Substitutions in a nanobody directed at an Atopococcus tabaci protein

The nanobody covered a β-strand surface and an adjacent N-terminal segment of an immunoglobulin-like domain-containing protein from Atopococcus tabaci. All structures and binding effects described here were computed, not measured.

Target sequence: MSVPERENEPTVANDNKKKPVIEAGDIQLKAGMKYDLLVGVSATDWKGRDISRNIHILGKENLDMNKEGVYFIEYWVMDDEEVFAKKSIKVIIE

Starting nanobody: QVQLVESGGGSVQAGGSLRLSCAASGYTSNLVGMAWFRQAPGKGDERVAVIYIIFGYTNYADSVKGRFTISQDNAKNTVYLQMNSLKPEDTALYYCASLDYLEDDSRFYNWGQGTQVTVSS

Modelled complex:
């Protein structure tokens, strides 16, 4: 399937526009702990504006906080120019 | 890969309504969003509506705001464009596109074949 030509629609960031940046790290918890997955997580657009309130988390449905294991979740954010980024992190339950 | 099939086009009098459907099939697990575009004779493509499912975000071209509504049926992998108060200038080939996230952080649109909408005065 070919990509249609877009002569008059600059709607998506290309190599000339910077993506938002997500700051997040791997998490290590003991089984049964309650934890807010947004603690220590932030996002900044290319103009330096704080867009952390726009972060969405995918993969939570597979995370069992009561069971030892290694799990993965993704943080997603989109800026006001419809440019988005994601960051995958590891959640270790011991 | 995602395959898109549009339907619901046709001819209608000005002031009328049509509902377009875009059925997605194939590999849809990386689907970030869906959009409706139109191309009128002698004109470039115009994005008329977009839905970014992950972010709960919808947006519309100024020319259709208040008249067109994009929506999704999760059970059918189908996106709809409800078009009300149609005008002759809405005459165009309407096609849908999917926005997929690829592992290399690239974005691209997959395109359907399109469905013709003709609005007579």
């Amino acid at each position: 399937m070919s990509v249609p030509e877009r002569e008059n629609e600059p709607t998506v960031a290309n190599d000339n526009k910077k993506k938002p940046v997500i700051e997040a790290g791997d998490i290590q918890l003991k089984a049964g702990m309650k934890y807010d997955l947004l603690v220590g997580v932030s996002a900044t657009d290319w103009k330096g504006r704080d867009i952390s309130r726009n972060i969405h988390i995918l993969g939570k449905e597979n995370l069992d906080m009561n069971k030892e294991g290694v799990y993965f979740i993704e943080y997603w954010v989109m800026d006001d120019e419809e440019v988005f980024a994601k960051k995958s992190i590891k959640v270790i339950i011991e | 890969q995602v395959q898109l099939v549009e339907s619901g086009g046709g001819s209608v009098q000005a002031g009328g309504s049509l509902r377009l459907s875009c059925a997605a099939s194939g590999y849809t697990s990386n689907l970030v969003g869906m959009a409706w575009f139109r191309q009128a004779p002698g004109k470039g493509d115009e994005r008329v509506a977009v839905i970014y499912i992950i972010f709960g975000y919808t947006n519309y071209a100024d020319s259709v705001k208040g008249r067109f509504t994009i929506s999704q049926d999760n059970a059918k992998n189908t996106v709809y464009l409800q078009m009300n108060s149609l005008k002759p200038e809405d005459t165009a080939l309407y096609y849908c596109a999917s926005l997929d996230y690829l592992e290399d952080d690239s974005r691209f649109y997959n395109w359907g074949q399109g469905t013709q909408v003709t609005v007579s005065s």

Numbering is sequential along each chain. Initially, nanobody Val32, Ile54, Phe55 and Tyr101 surrounded target Trp76, while nanobody Arg47, Tyr52 and Tyr57 met target Glu82. Each variant was made from, and compared with, the parent sequence, meaning the best design up to that point.

(1) Arg107 to Leu, in CDR3, was predicted to stabilize the complex. Arginine had touched target Val12 and Phe84 and hydrogen-bonded to the Glu82 backbone. Leucine kept only the Phe84 contact, and nanobody Tyr52 also reached that ring, suggesting that compact nonpolar packing suited this site. The substitution was carried forward.

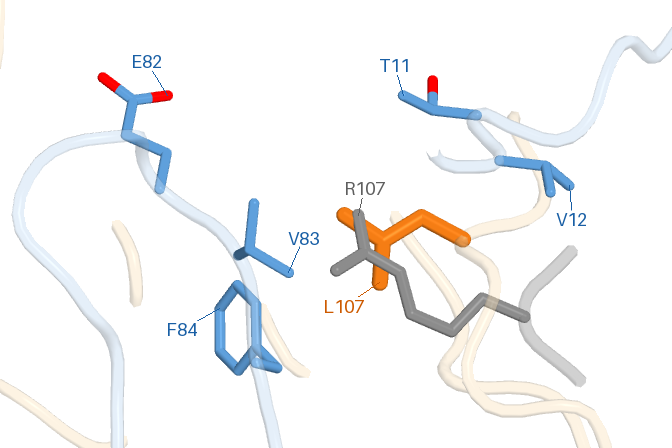
Arg107 to Leu near target Val12, Glu82 and Phe84, with the old side chain gray, the new one orange and target residues blue. Throughout, dashed lines are the polar contacts of just the one model drawn; the text goes by what most predictions agree on, which may be fewer bonds.

(2) Tyr52 to Asn in CDR2, with Asp105 to Gly and Tyr109 to Leu in CDR3, made the modelled interaction much weaker. No reliable binding arrangement emerged. Removing the Tyr52 ring from target Met78 and Phe84, or the Asp105 salt bridge to target Lys19, may have contributed.

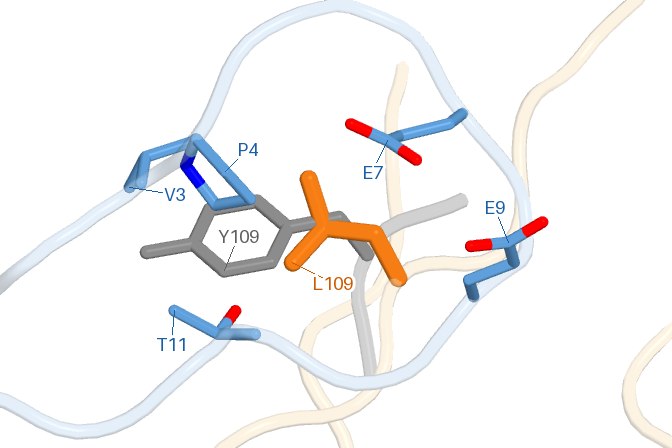
Tyr109 to Leu, with target Glu7, Glu9 and Thr11.

(3) Val50 to Tyr, in CDR2, was expected to reduce affinity. Valine had only grazed target Glu82, whereas tyrosine hydrogen-bonded to it. However, nanobody Arg47, Tyr57 and Asn59 each lost an interaction with that glutamate, so the bulky ring probably disrupted more than it added.

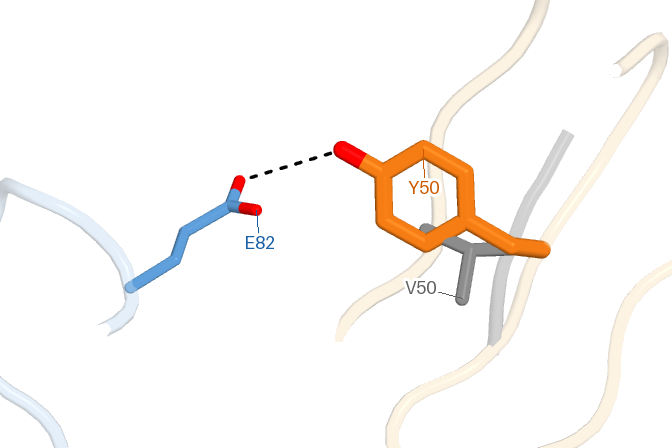
Val50 to Tyr beside target Glu82.

(4) With Tyr52 to His in CDR2, plus Ser106 to Gln and Phe108 to Tyr in CDR3, the modelled interaction became stronger. Histidine preserved the packing against target Met78 and Phe84 and the hydrogen bond to Glu82. Tyr108 reached target Val12 as well as Pro10, while Gln106 remained peripheral. Their contributions could not be separated, and all three entered the parent sequence.

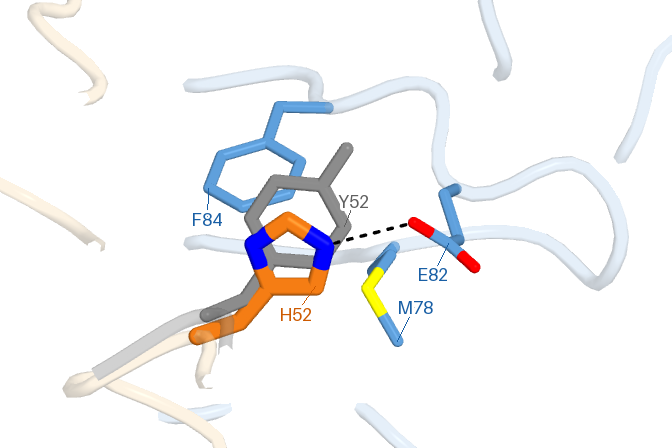
Tyr52 to His among target Met78, Glu82 and Phe84.

(5) His52 to Ile and Tyr57 to Phe in CDR2, with Tyr108 to Ala in CDR3, were predicted to destabilize the complex greatly. Both new CDR2 side chains lacked polar groups, and both hydrogen bonds from those positions to target Glu82 disappeared. Alanine merely brushed target Pro10 and Val12, where tyrosine had packed. Either loss could have mattered.

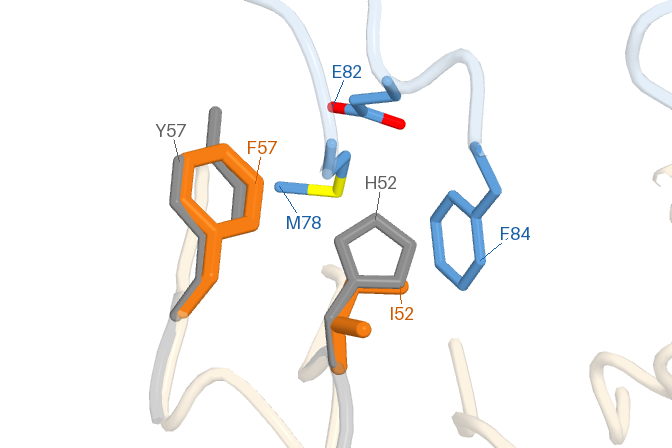
His52 to Ile and Tyr57 to Phe, with target Met78, Glu82 and Phe84.

(6) Combining Ile54 to Val in CDR2 with Tyr101 to Gly and Tyr109 to Pro in CDR3 was expected to reduce affinity sharply. The nanobody could not be placed with confidence. Glycine removed a ring that had rested against target Trp76, Phe84 and Lys86, and proline may have disturbed backbone pairing with target Thr11.

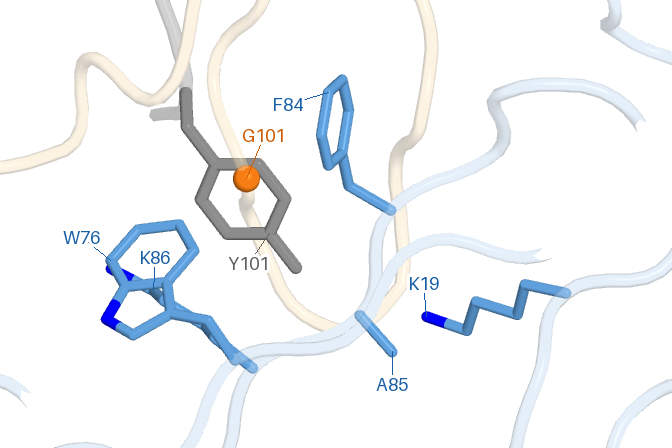
Tyr101 to Gly, with target Lys19, Trp76, Phe84 and Lys86.

(7) Val50 to Lys and Phe55 to Gln in CDR2, with Tyr108 to Ser in CDR3, left the modelled interaction far weaker. The binding geometry was too uncertain to assign contacts. Plausible costs included losing the Phe55 ring from the patch around target Trp76 and the Tyr108 ring from target Pro10 and Val12.

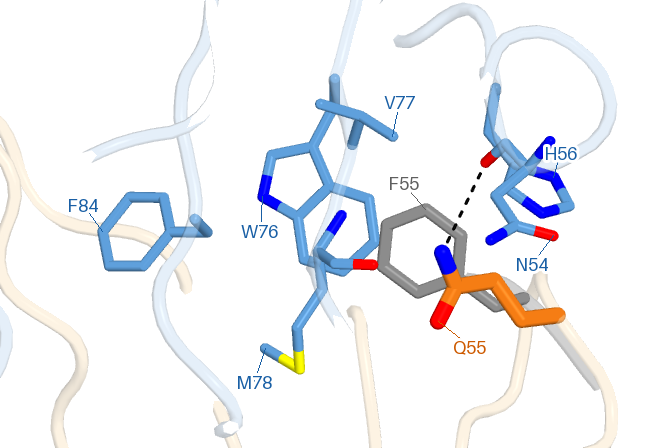
Phe55 to Gln, with target His56, Trp76, Met78 and Phe84.

(8) Leu107 to Arg, a reversion in CDR3, was predicted to destabilize the complex. Leucine had contacted target Ala13 and Phe84, but arginine found no lasting partner. The nanobody shifted, and its Tyr57 lost contact with target Glu82. This again suggested that a nonpolar residue fitted better in this loop arrangement.

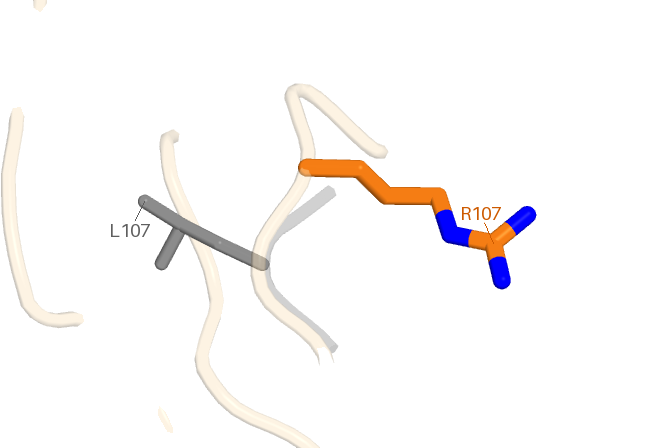
Leu107 to Arg, with the old binder superimposed on the new pose and no target residue close enough to draw.

(9) Ile53 to Phe in CDR2 and Asp105 to Ile in CDR3 were together expected to enhance affinity. Position 53 made no persistent target contact before or after. Position 105 exchanged a backbone hydrogen bond to target Lys19 for hydrophobic packing against Val12. Nanobody Gln106 gained hydrogen bonds to target Ala13 and Asn14 as Leu107 released Ala13, suggesting that CDR3 had settled differently. Both substitutions were retained.

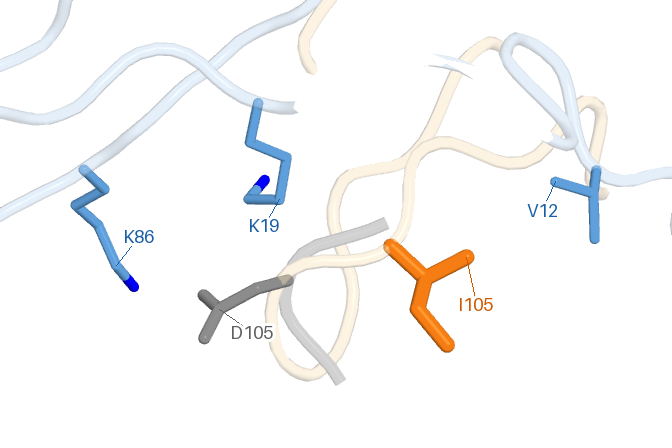
Asp105 to Ile, with target Val12, Lys19 and Lys86.

(10) After Phe55 to Lys, in CDR2, the modelled interaction became much weaker. Phenylalanine had spanned target His56, Trp76, Val77, Met78 and Phe84. Of these, lysine kept only His56, adding a hydrogen bond to the backbone of target Asn54. That bond apparently could not compensate for uncovering a largely hydrophobic patch.

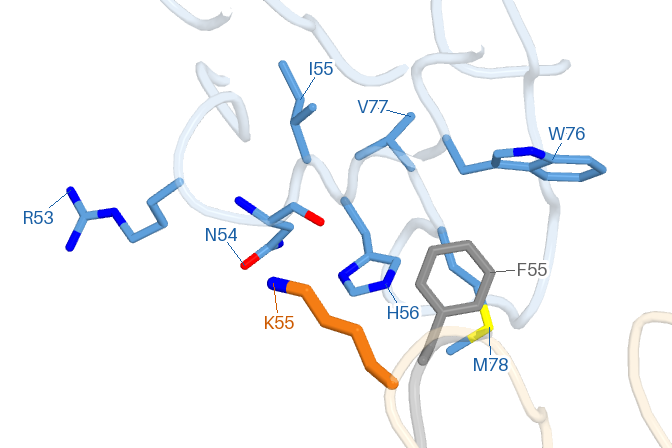
Phe55 to Lys, with target Asn54, His56, Trp76 and Met78.

(11) Leu107 to Arg and Tyr109 to Arg, both in CDR3, left predicted affinity about the same. Their packing against target Val12 and Pro10 was lost, while nanobody Tyr57 regained its hydrogen bond to target Glu82 and nanobody Leu99 reached target Phe84. Gains and losses may have balanced. The parent sequence was kept.

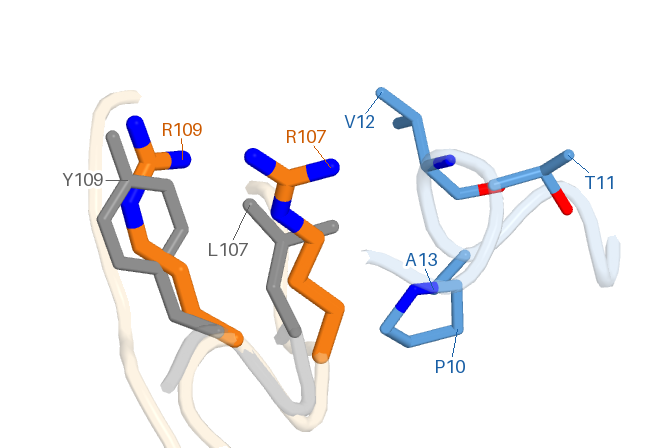
Leu107 to Arg and Tyr109 to Arg, with target Pro10 through Ala13.

(12) Three CDR3 substitutions, Tyr101 to Asn, Asp104 to Asn and Tyr108 to Arg, were predicted to destabilize the complex severely. Asn101 still touched target Trp76 but no longer reached Lys19, Phe84 or Lys86, consistent with its smaller size. Position 108 lost backbone pairing with target Thr11, and the nanobody moved on the surface.

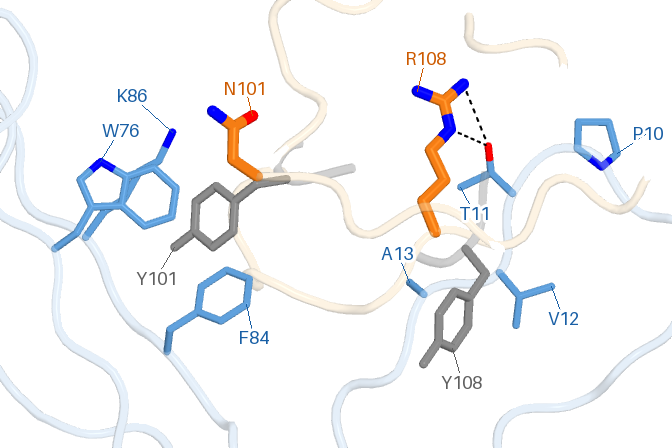
Tyr101 to Asn and Tyr108 to Arg, with target Thr11, Trp76, Phe84 and Lys86.

(13) Asp104 to Gly, in CDR3, had no appreciable effect on the modelled interaction. The hydrogen bond to target Lys19 came from the nanobody backbone and survived, which probably made the acidic side chain dispensable. The substitution was not adopted.

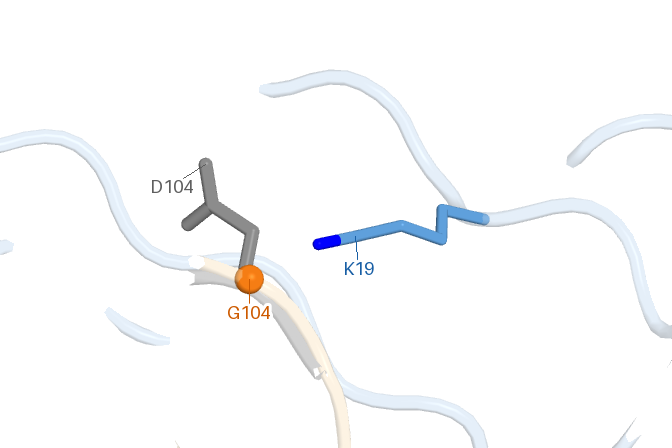
Asp104 to Gly beside target Lys19.

(14) Val32 to Ala in CDR1, Tyr57 to Ala in CDR2 and Leu107 to Gln in CDR3 were jointly expected to reduce affinity. Ala32 still met target Phe84, but Ala57 gave up most of the packing against target Met78 and Glu82. Nanobody positions 105 and 107 both left target Val12, so reduced nonpolar coverage was a plausible cause.

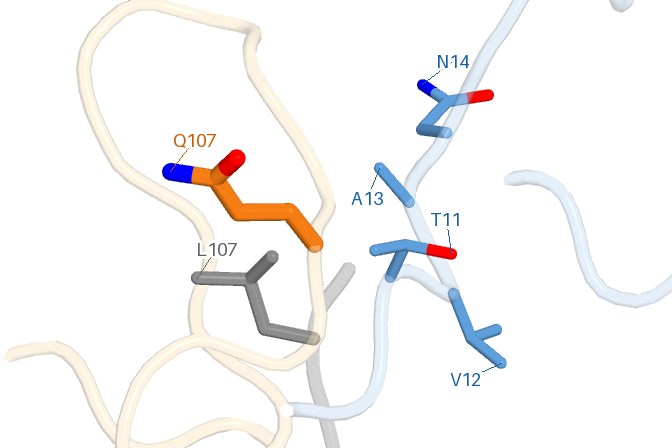
Leu107 to Gln, with target Thr11 through Asn14.

(15) Phe55 to Ile in CDR2, with Leu107 to Val and Tyr108 to Thr in CDR3, made the modelled interaction far weaker. Isoleucine reached the same target residues as phenylalanine, so contacts at that position did not explain the result. Backbone pairing moved from position 108 with target Thr11 to position 107 with target Ala13, and nanobody Asn59 lost its hydrogen bond to target Glu82.

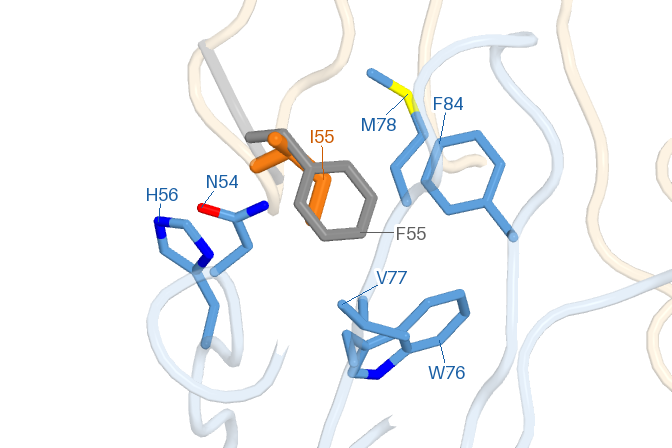
Phe55 to Ile, with target His56, Trp76, Met78 and Phe84.

(16) Tyr109 to Phe, in CDR3, was predicted to leave the stability of the complex essentially unchanged. Either ring lay against target Pro10, suggesting that the hydroxyl added little. The parent sequence was retained.

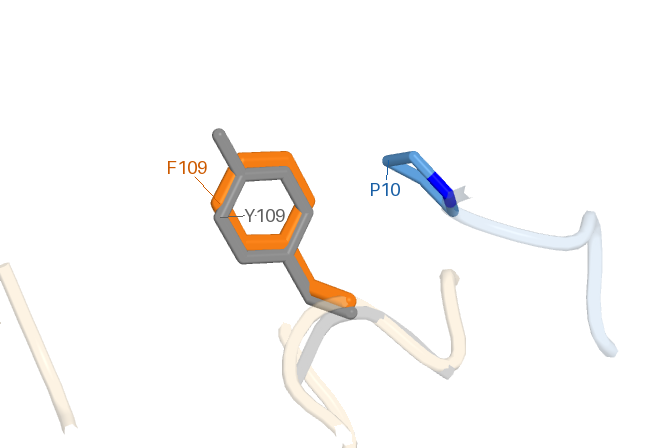
Tyr109 to Phe beside target Pro10.

The best design was variant 9, carrying Tyr52 to His, Ile53 to Phe, Asp105 to Ile, Ser106 to Gln, Arg107 to Leu and Phe108 to Tyr. Its interface was modelled with confidence, and its predicted interaction was much stronger than that of the starting nanobody.

Final nanobody: QVQLVESGGGSVQAGGSLRLSCAASGYTSNLVGMAWFRQAPGKGDERVAVIHFIFGYTNYADSVKGRFTISQDNAKNTVYLQMNSLKPEDTALYYCASLDYLEDIQLYYNWGQGTQVTVSS

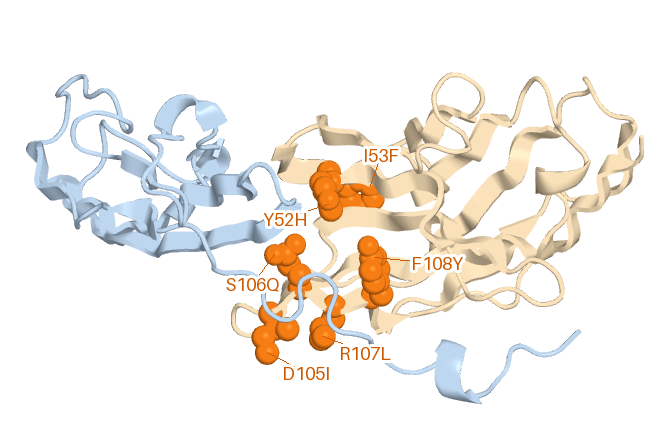
The final complex, with the target pale blue, the nanobody pale orange and side chains that differ from the start as orange spheres.

Overall, the predictions favored aromatic coverage of target Trp76, Met78 and Phe84. The evidence was clearest for nanobody Phe55, where lysine alone was very costly. Tyr101 also appeared important, although it was replaced only alongside other residues. Around target Glu82, the favored design offered a salt bridge from Arg47, hydrogen bonds from His52 and Asn59, and packing from Tyr57, with a small valine at position 50.

Along target Pro10 to Asn14, the predictions favored nonpolar nanobody residues at 105 and 107, a hydrogen-bonding Gln106 and an aromatic residue at 108. Only the preference at 107 was isolated, and it may have depended on context, since arginine was later tolerated alongside Arg109. Positions 104 and 109 were permissive. The changes to avoid were introducing lysine at 55, crowding target Glu82 or removing its partners, and combinations that stripped the rings from 55, 101 or 108.